Designing a minibinder against a FabA/FabZ dehydratase

This site on the beta-hydroxyacyl-(acyl-carrier-protein) dehydratase FabA/FabZ from Flavobacteriia mixes nonpolar side chains with serines, acidic residues and exposed backbone. A binder has to cover the nonpolar patches without burying polar groups that then lack a partner.

Target sequence: MLISKENITSIIPQRAPFVMIDSLLDANETGFNTEFKITADNLFLDNGILSESSLIENIAQTCAAGFGYLNSLIEGGEPKLGFIGAVTQVQVIESAKLNDVIETAVQILSTFDTIHLVEGTAKSNGTVLLSCQMKIVLA

Starting 80-residue binder: DEEREELQEEFEEALDDRDVKALAKASKKMSKYLKRYNDEYFTLFARILANVFAFGETVDEQIDNAKESLEEFFAELESQ

Backbone model:
Amino acid sequence: MLISKENITSIIPQRAPFVMIDSLLDANETGFNTEFKITADNLFLDNGILSESSLIENIAQTCAAGFGYLNSLIEGGEPKLGFIGAVTQVQVIESAKLNDVIETAVQILSTFDTIHLVEGTAKSNGTVLLSCQMKIVLA
Amino acid sequence: DEEREELQEEFEEALDDRDVKALAKASKKMSKYLKRYNDEYFTLFARILANVFAFGETVDEQIDNAKESLEEFFAELESQ
């Protein structure tokens, strides 16, 4: 574990109630891993189920945390500002539910200057829930 | 058409009120509708939401950053 739930806001700009990751488990030049438990106070639950867009949000915040952590090693601590230029190849397999623990992996596929193409996969209990690709543009 | 108008109105009202819980709920309903309607519009909407929620610093800033993009998105959707 690199960054705990108590410290996650040190490397991402999101704040309660919009935080959709708990902890950063791993981050390096090839990818990132996060963990997130869905609790009853989650804003995006409806009748115990998260929408598919909420998993895309989880993947996006995983990117923010991973790049923010790597930047903190070089620059001494501020999160990089960035944006998502594209979301593509969205494959929805199953919905996330209350009490699920979402394990998200982001793989960096290529990098050109400040633009990173990544592939994100959100899983629960070994089952893929959603995968997509994103272009992440860093400042 | 009638379902889209109701969902869009709910979403825009939540934005105008800066009601975070209402916005999250309206976002989920609109995303579900768009998924049934057209995967391309679902993906565009999801990208806009992810940019709003993933990279903003405050609730007010996140909502303000979204308004222009969402206005353009809904204008395009209405033209369909």

The site comprised loops around target Phe18 and Phe44, a helix bearing Ser53, Ile56 and Glu57, and a strand from Gly82 to Thr88. All structures and effects on binding are computed estimates, untested by experiment. Each variant was compared with the parent sequence, the best design up to that point.

1. A24V was predicted to be neutral. In the binder's second helix, valine rested against target Leu43 and Phe44 just as alanine had, so the extra carbons apparently fitted without adding much. Nearby, binder Lys32 gained a salt bridge to target Asp46, while binder Ser31 lost its hydrogen bond to target Ser53. Ala24 stayed.

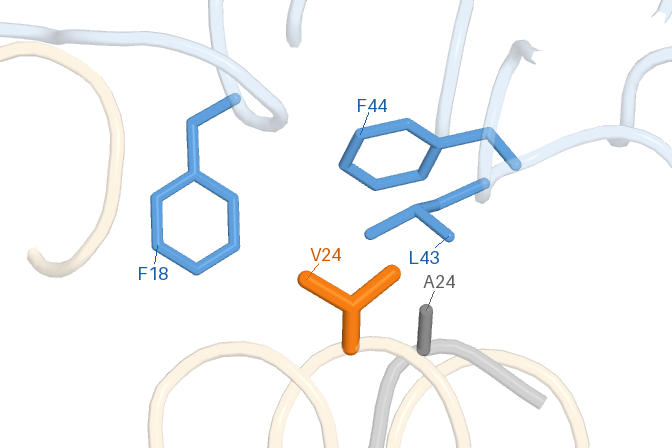
A24V beside target Phe18, Leu43 and Phe44, with the old side chain gray, the new one orange and target residues blue. Dashes in these pictures mark polar contacts in a single prediction; the text counts only contacts that most of the models share.

2. F42I with E57D was disfavored by the calculation and discarded. Binder Phe42, in the third helix, had lain against target Ile56, while the binder's loop residue Glu57 had only grazed target Pro13 and Arg15. The variant could not be placed reliably, so lost aromatic packing was only a possible cause.

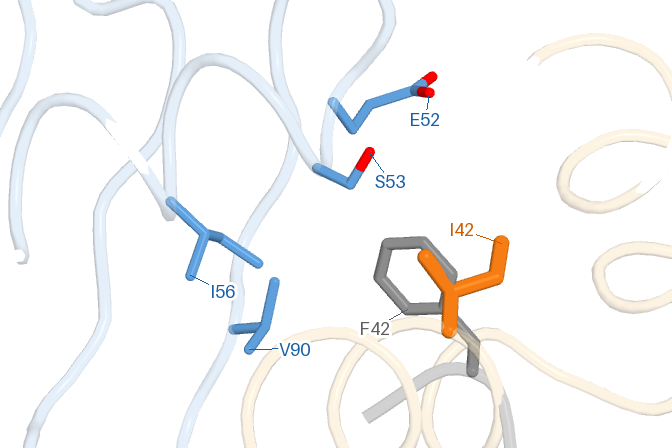
F42I, superimposed on the parent's pose, with target Glu52, Ser53, Ile56 and Val90.

3. A24I with L49K scored below the parent sequence and was dropped. Binder Ala24 had fitted against target Leu43 and Phe44, and binder Leu49 had brushed target Glu57. Isoleucine may have been too large, or lysine unsuited to a formerly nonpolar position, but no dependable binding mode emerged to distinguish them.

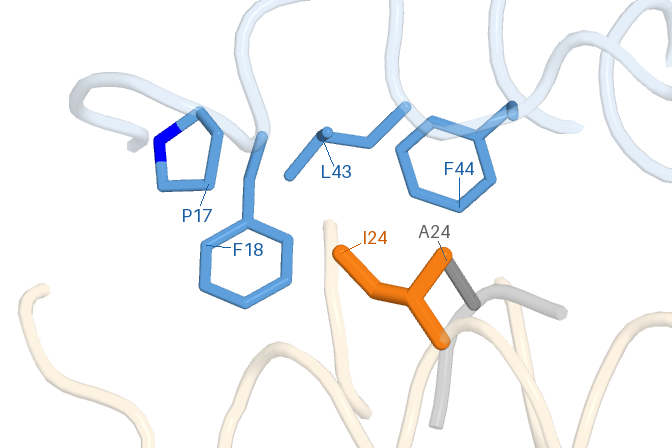
A24I near target Pro17, Phe18, Leu43 and Phe44.

4. V20L, K35L, I48Q and F55K together were expected to enhance affinity, and all were kept. Binder Leu35 settled against target Glu52 and Val92, where lysine had hardly touched Val92, a plausible gain in nonpolar burial. However, binder Leu20 met target Phe18 more loosely than valine had, and binder Lys55 gave up phenylalanine's packing on target Gly82, Phe83 and Ile84. Binder position 48 made no lasting contact either way. No single substitution could be credited.

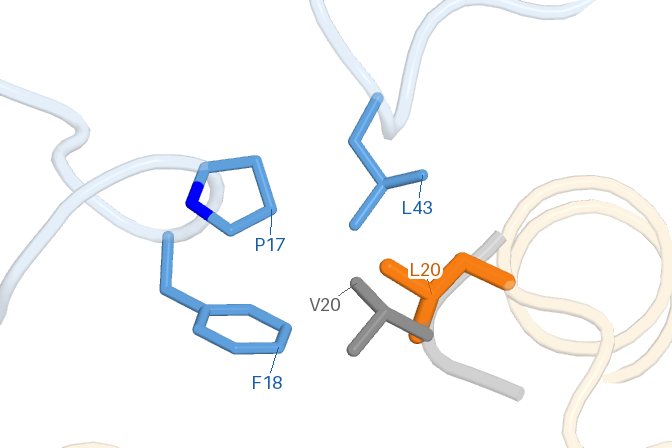
V20L beside target Pro17, Phe18 and Leu43.

5. D1S with R47I was predicted to be deleterious and was not kept. The binder's first residue remained off the interface. In its third helix, Ile47 preserved arginine's packing against target Ile84, Ala86 and Val87 but could not hydrogen bond to the Gly85 backbone, and binder Asn51 lost its packing on target Ile84. A weakened hold on the strand may have mattered in this background.

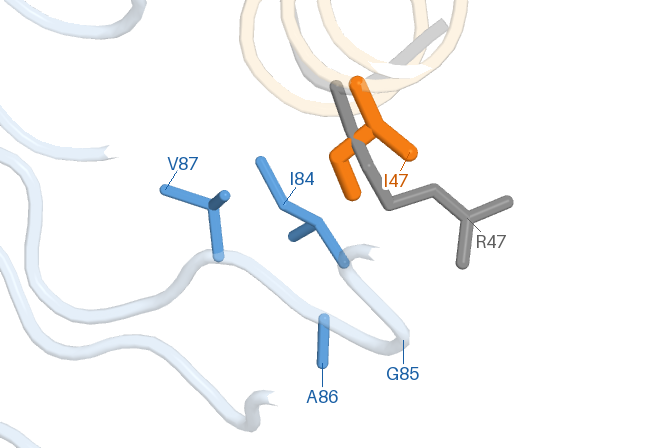
R47I along target Ile84, Gly85, Ala86 and Val87.

6. F53M was favored by the calculation and entered the parent sequence. This third-helix binder residue contacted target Phe18, Phe44 and Glu57 both before and after, so the contacts did not explain the gain. Flexible methionine may have fitted among the target's rings more comfortably.

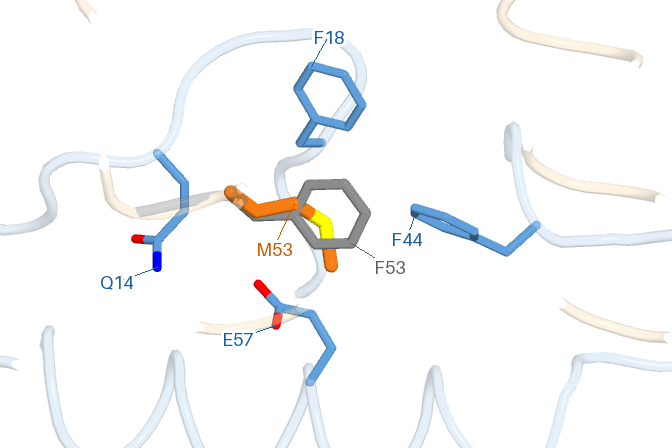
F53M among target Gln14, Phe18, Phe44 and Glu57.

7. N51D was expected to reduce affinity sharply, so Asn51 stayed. That binder asparagine had packed against target Ile84 and hydrogen bonded to its backbone, whereas aspartate merely skimmed target Phe83. A carboxylate cannot donate hydrogen bonds as an amide does and is costly to bury, which may have hurt in this parent sequence.

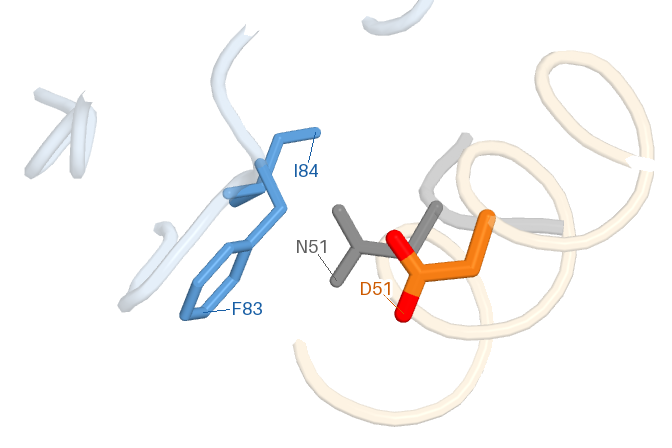
N51D beside target Phe83 and Ile84.

8. A54K scored far below the parent sequence and was set aside. Binder Ala54 had only lightly touched target Pro13 and Gln14. Lysine packed against both, reached target Phe83 and hydrogen bonded to the Gly82 backbone. These added contacts did not account for the result, though confining a long, charged side chain may have cost more than it returned.

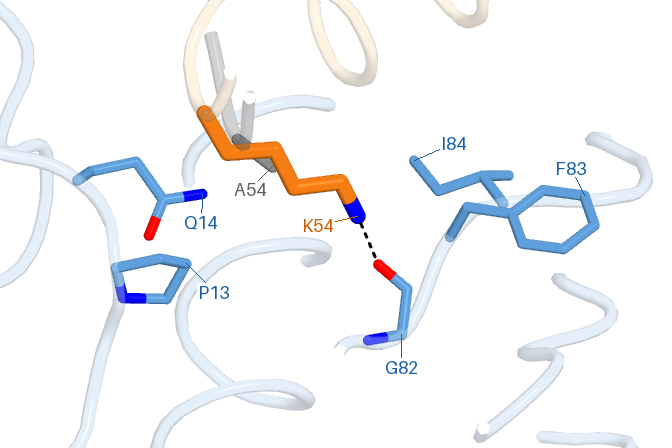
A54K with target Pro13, Gln14, Gly82, Phe83 and Ile84.

9. R47I with N51D was predicted to be beneficial, and both were carried forward. Binder Ile47 retained the packing on target Ile84, Ala86 and Val87, binder Asp51 had no persistent contact, and the hydrogen bonds from both positions to the strand disappeared. The contacts left the gain unexplained. Since N51D alone had been strongly disfavored in the same parent sequence, the two positions appeared to be coupled.

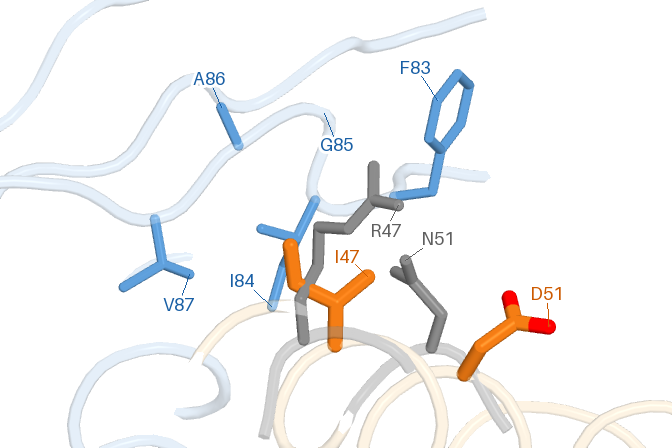
R47I and N51D beside the target stretch from Phe83 to Val87.

10. F42A with A50L was predicted to be highly damaging and was rejected. Binder Ala42 lost phenylalanine's packing against target Glu52, Ser53, Ile56 and Val90. Binder Leu50, also in the third helix, pressed against target Phe44 and Glu57, where alanine had just grazed Glu57 and Ile84. The binder shifted, and its Lys28 lost hydrogen bonds to the backbone of target Asp46 and Ile49. Either substitution could have been responsible.

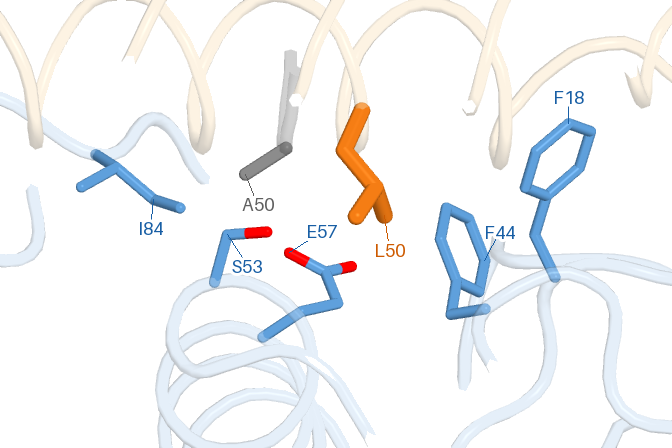
A50L among target Phe18, Phe44, Ser53, Glu57 and Ile84.

11. L23I scored above the parent sequence and was adopted. Neither side chain at this second-helix binder position touched the target consistently, so any benefit was presumably indirect, perhaps through packing within the binder.

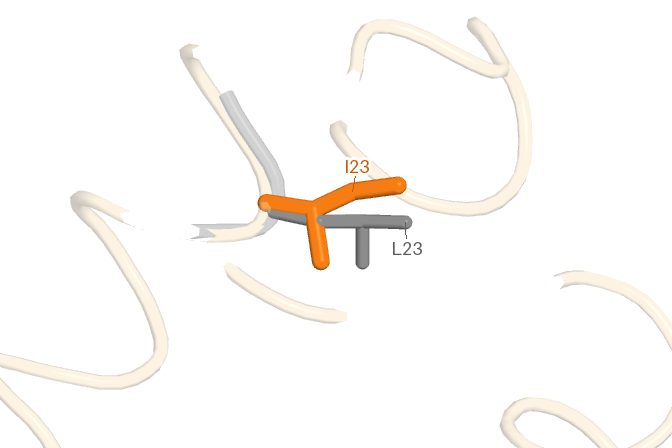
L23I, with no target residue close enough to be drawn.

12. A50L alone was strongly disfavored by the calculation, and Ala50 remained. Leucine reached target Phe44, Ser53 and Glu57, but binder Met53 lost contact with target Phe44, and binder Lys25 with target Asp46. With its present neighbors, the larger side chain seemed to displace existing packing.

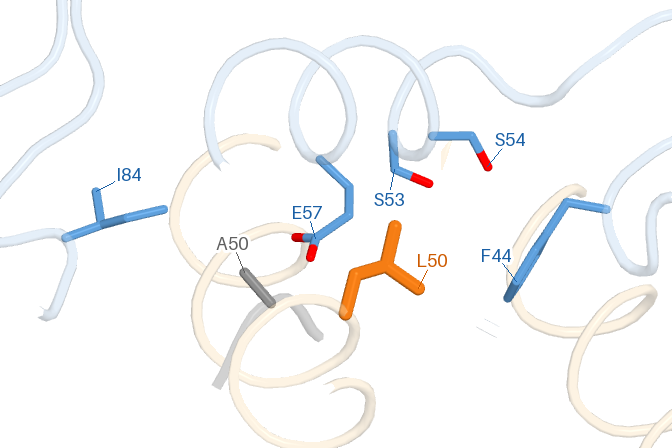
A50L with target Phe44, Ser53, Ser54, Glu57 and Ile84.

13. A24R with A46V was expected to reduce affinity greatly and was abandoned. Binder Ala24 had sat against target Leu43 and Phe44, and binder Ala46 against target Ile56. Both substitutions added bulk at nonpolar contacts, and arginine added charge too, but the modeled complex was too uncertain to confirm crowding.

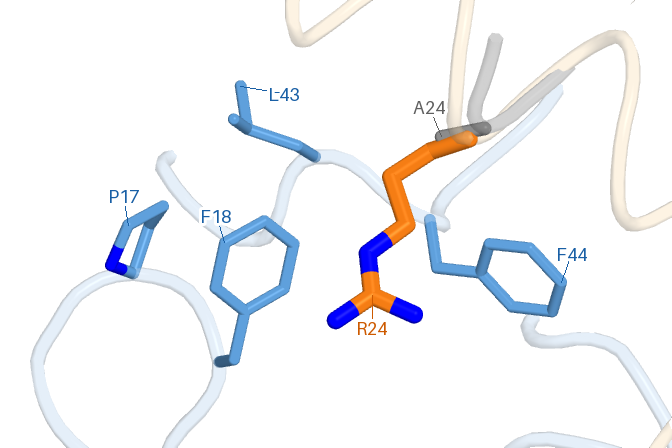
A24R near target Pro17, Phe18, Leu43 and Phe44.

14. S31A with A50L was predicted to be advantageous and became the parent sequence. Binder Ala31 gave up serine's hydrogen bond to target Ser53, while binder Leu50 again packed against target Phe44, Ser53 and Glu57. The binder shifted, bringing its Leu20 onto target Pro17, its Lys28 onto target Phe44 and its Leu35 onto target Ser53. Removing the hydroxyl may have freed it to accommodate leucine, although S31A was never tried alone.

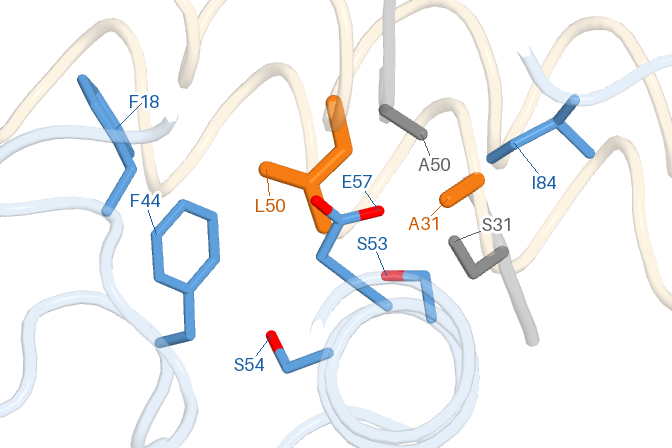
A50L and S31A with target Phe18, Phe44, Ser53, Ser54, Glu57 and Ile84.

15. S27G was predicted to be severely deleterious, so Ser27 was retained. Glycine lost this binder position's light contact with target Phe44, and binder Glu40 and Leu44 slipped off target Thr88 and Ile84, respectively. Glycine's poor helix propensity may also have loosened the second helix.

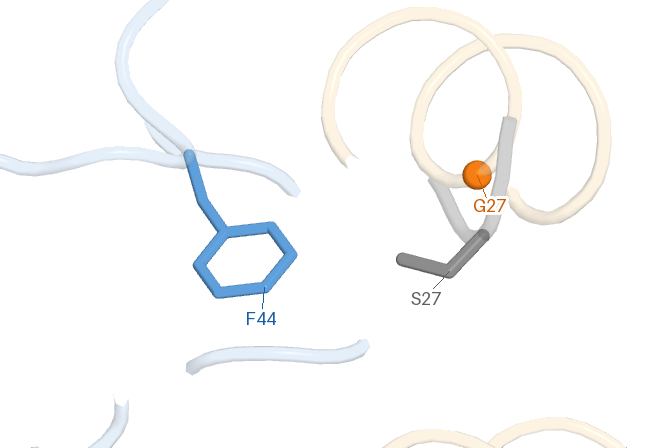
S27G beside target Phe44.

16. K28W scored far below the parent sequence and was not adopted. Binder Lys28 had hydrogen bonded to the backbone of target Leu43 and Leu45 while lying against Phe44 and Ser51. Tryptophan kept that packing, reached target Asp46 and hydrogen bonded to Ser51 and the Phe44 backbone instead, while binder Leu50 lost contact with target Glu57. A slender amine donor probably suited this loop better than a rigid indole.

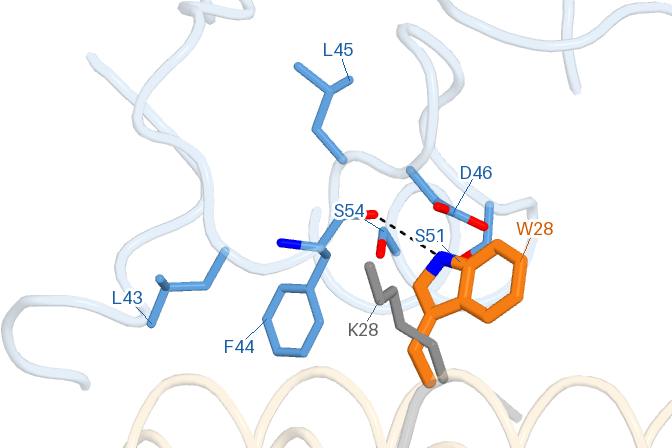
K28W with target Leu43, Phe44, Leu45, Asp46, Ser51 and Ser54.

The best design overall was variant 14, which scored far above the start and had a confidently predicted interface. It carried V20L, L23I, S31A, K35L, R47I, I48Q, A50L, N51D, F53M and F55K.

Final sequence: DEEREELQEEFEEALDDRDLKAIAKASKKMAKYLLRYNDEYFTLFAIQLLDVMAKGETVDEQIDNAKESLEEFFAELESQ

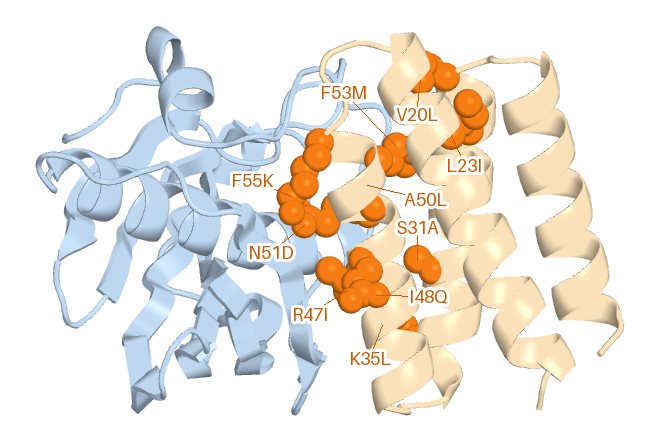
The final complex, with the target pale blue, the binder pale orange and side chains differing from the start as orange spheres.

For this target, the predictions favored nonpolar cover from binder Leu20 and Met53 over target Phe18, binder Ala24 and Leu50 over target Phe44, and binder Leu35 and Ile47 over target Ser53 and Ile56. Binder Thr43 and Leu44 lined the target strand. Hydrogen bonds to target backbone completed the modeled interface: binder Lys28 to Leu43 and Leu45, binder Gln48 to Ile84, binder Lys55 to Gly82, and binder Gln62 to Arg15 and Ala16. Binder Glu57 formed a salt bridge with target Arg15.

The calculations favored keeping binder positions 24 and 54 small, and avoiding glycine at 27 and tryptophan at 28. Replacing binder Phe42 or Ala46 was disfavored too, though only tested alongside other substitutions. Binder Asp51, which finally hydrogen bonded to target Gln14 despite lying near the like-charged target Glu57, was favored only with Ile47, and binder Leu50 only with Ala31, so these are best treated as pairs.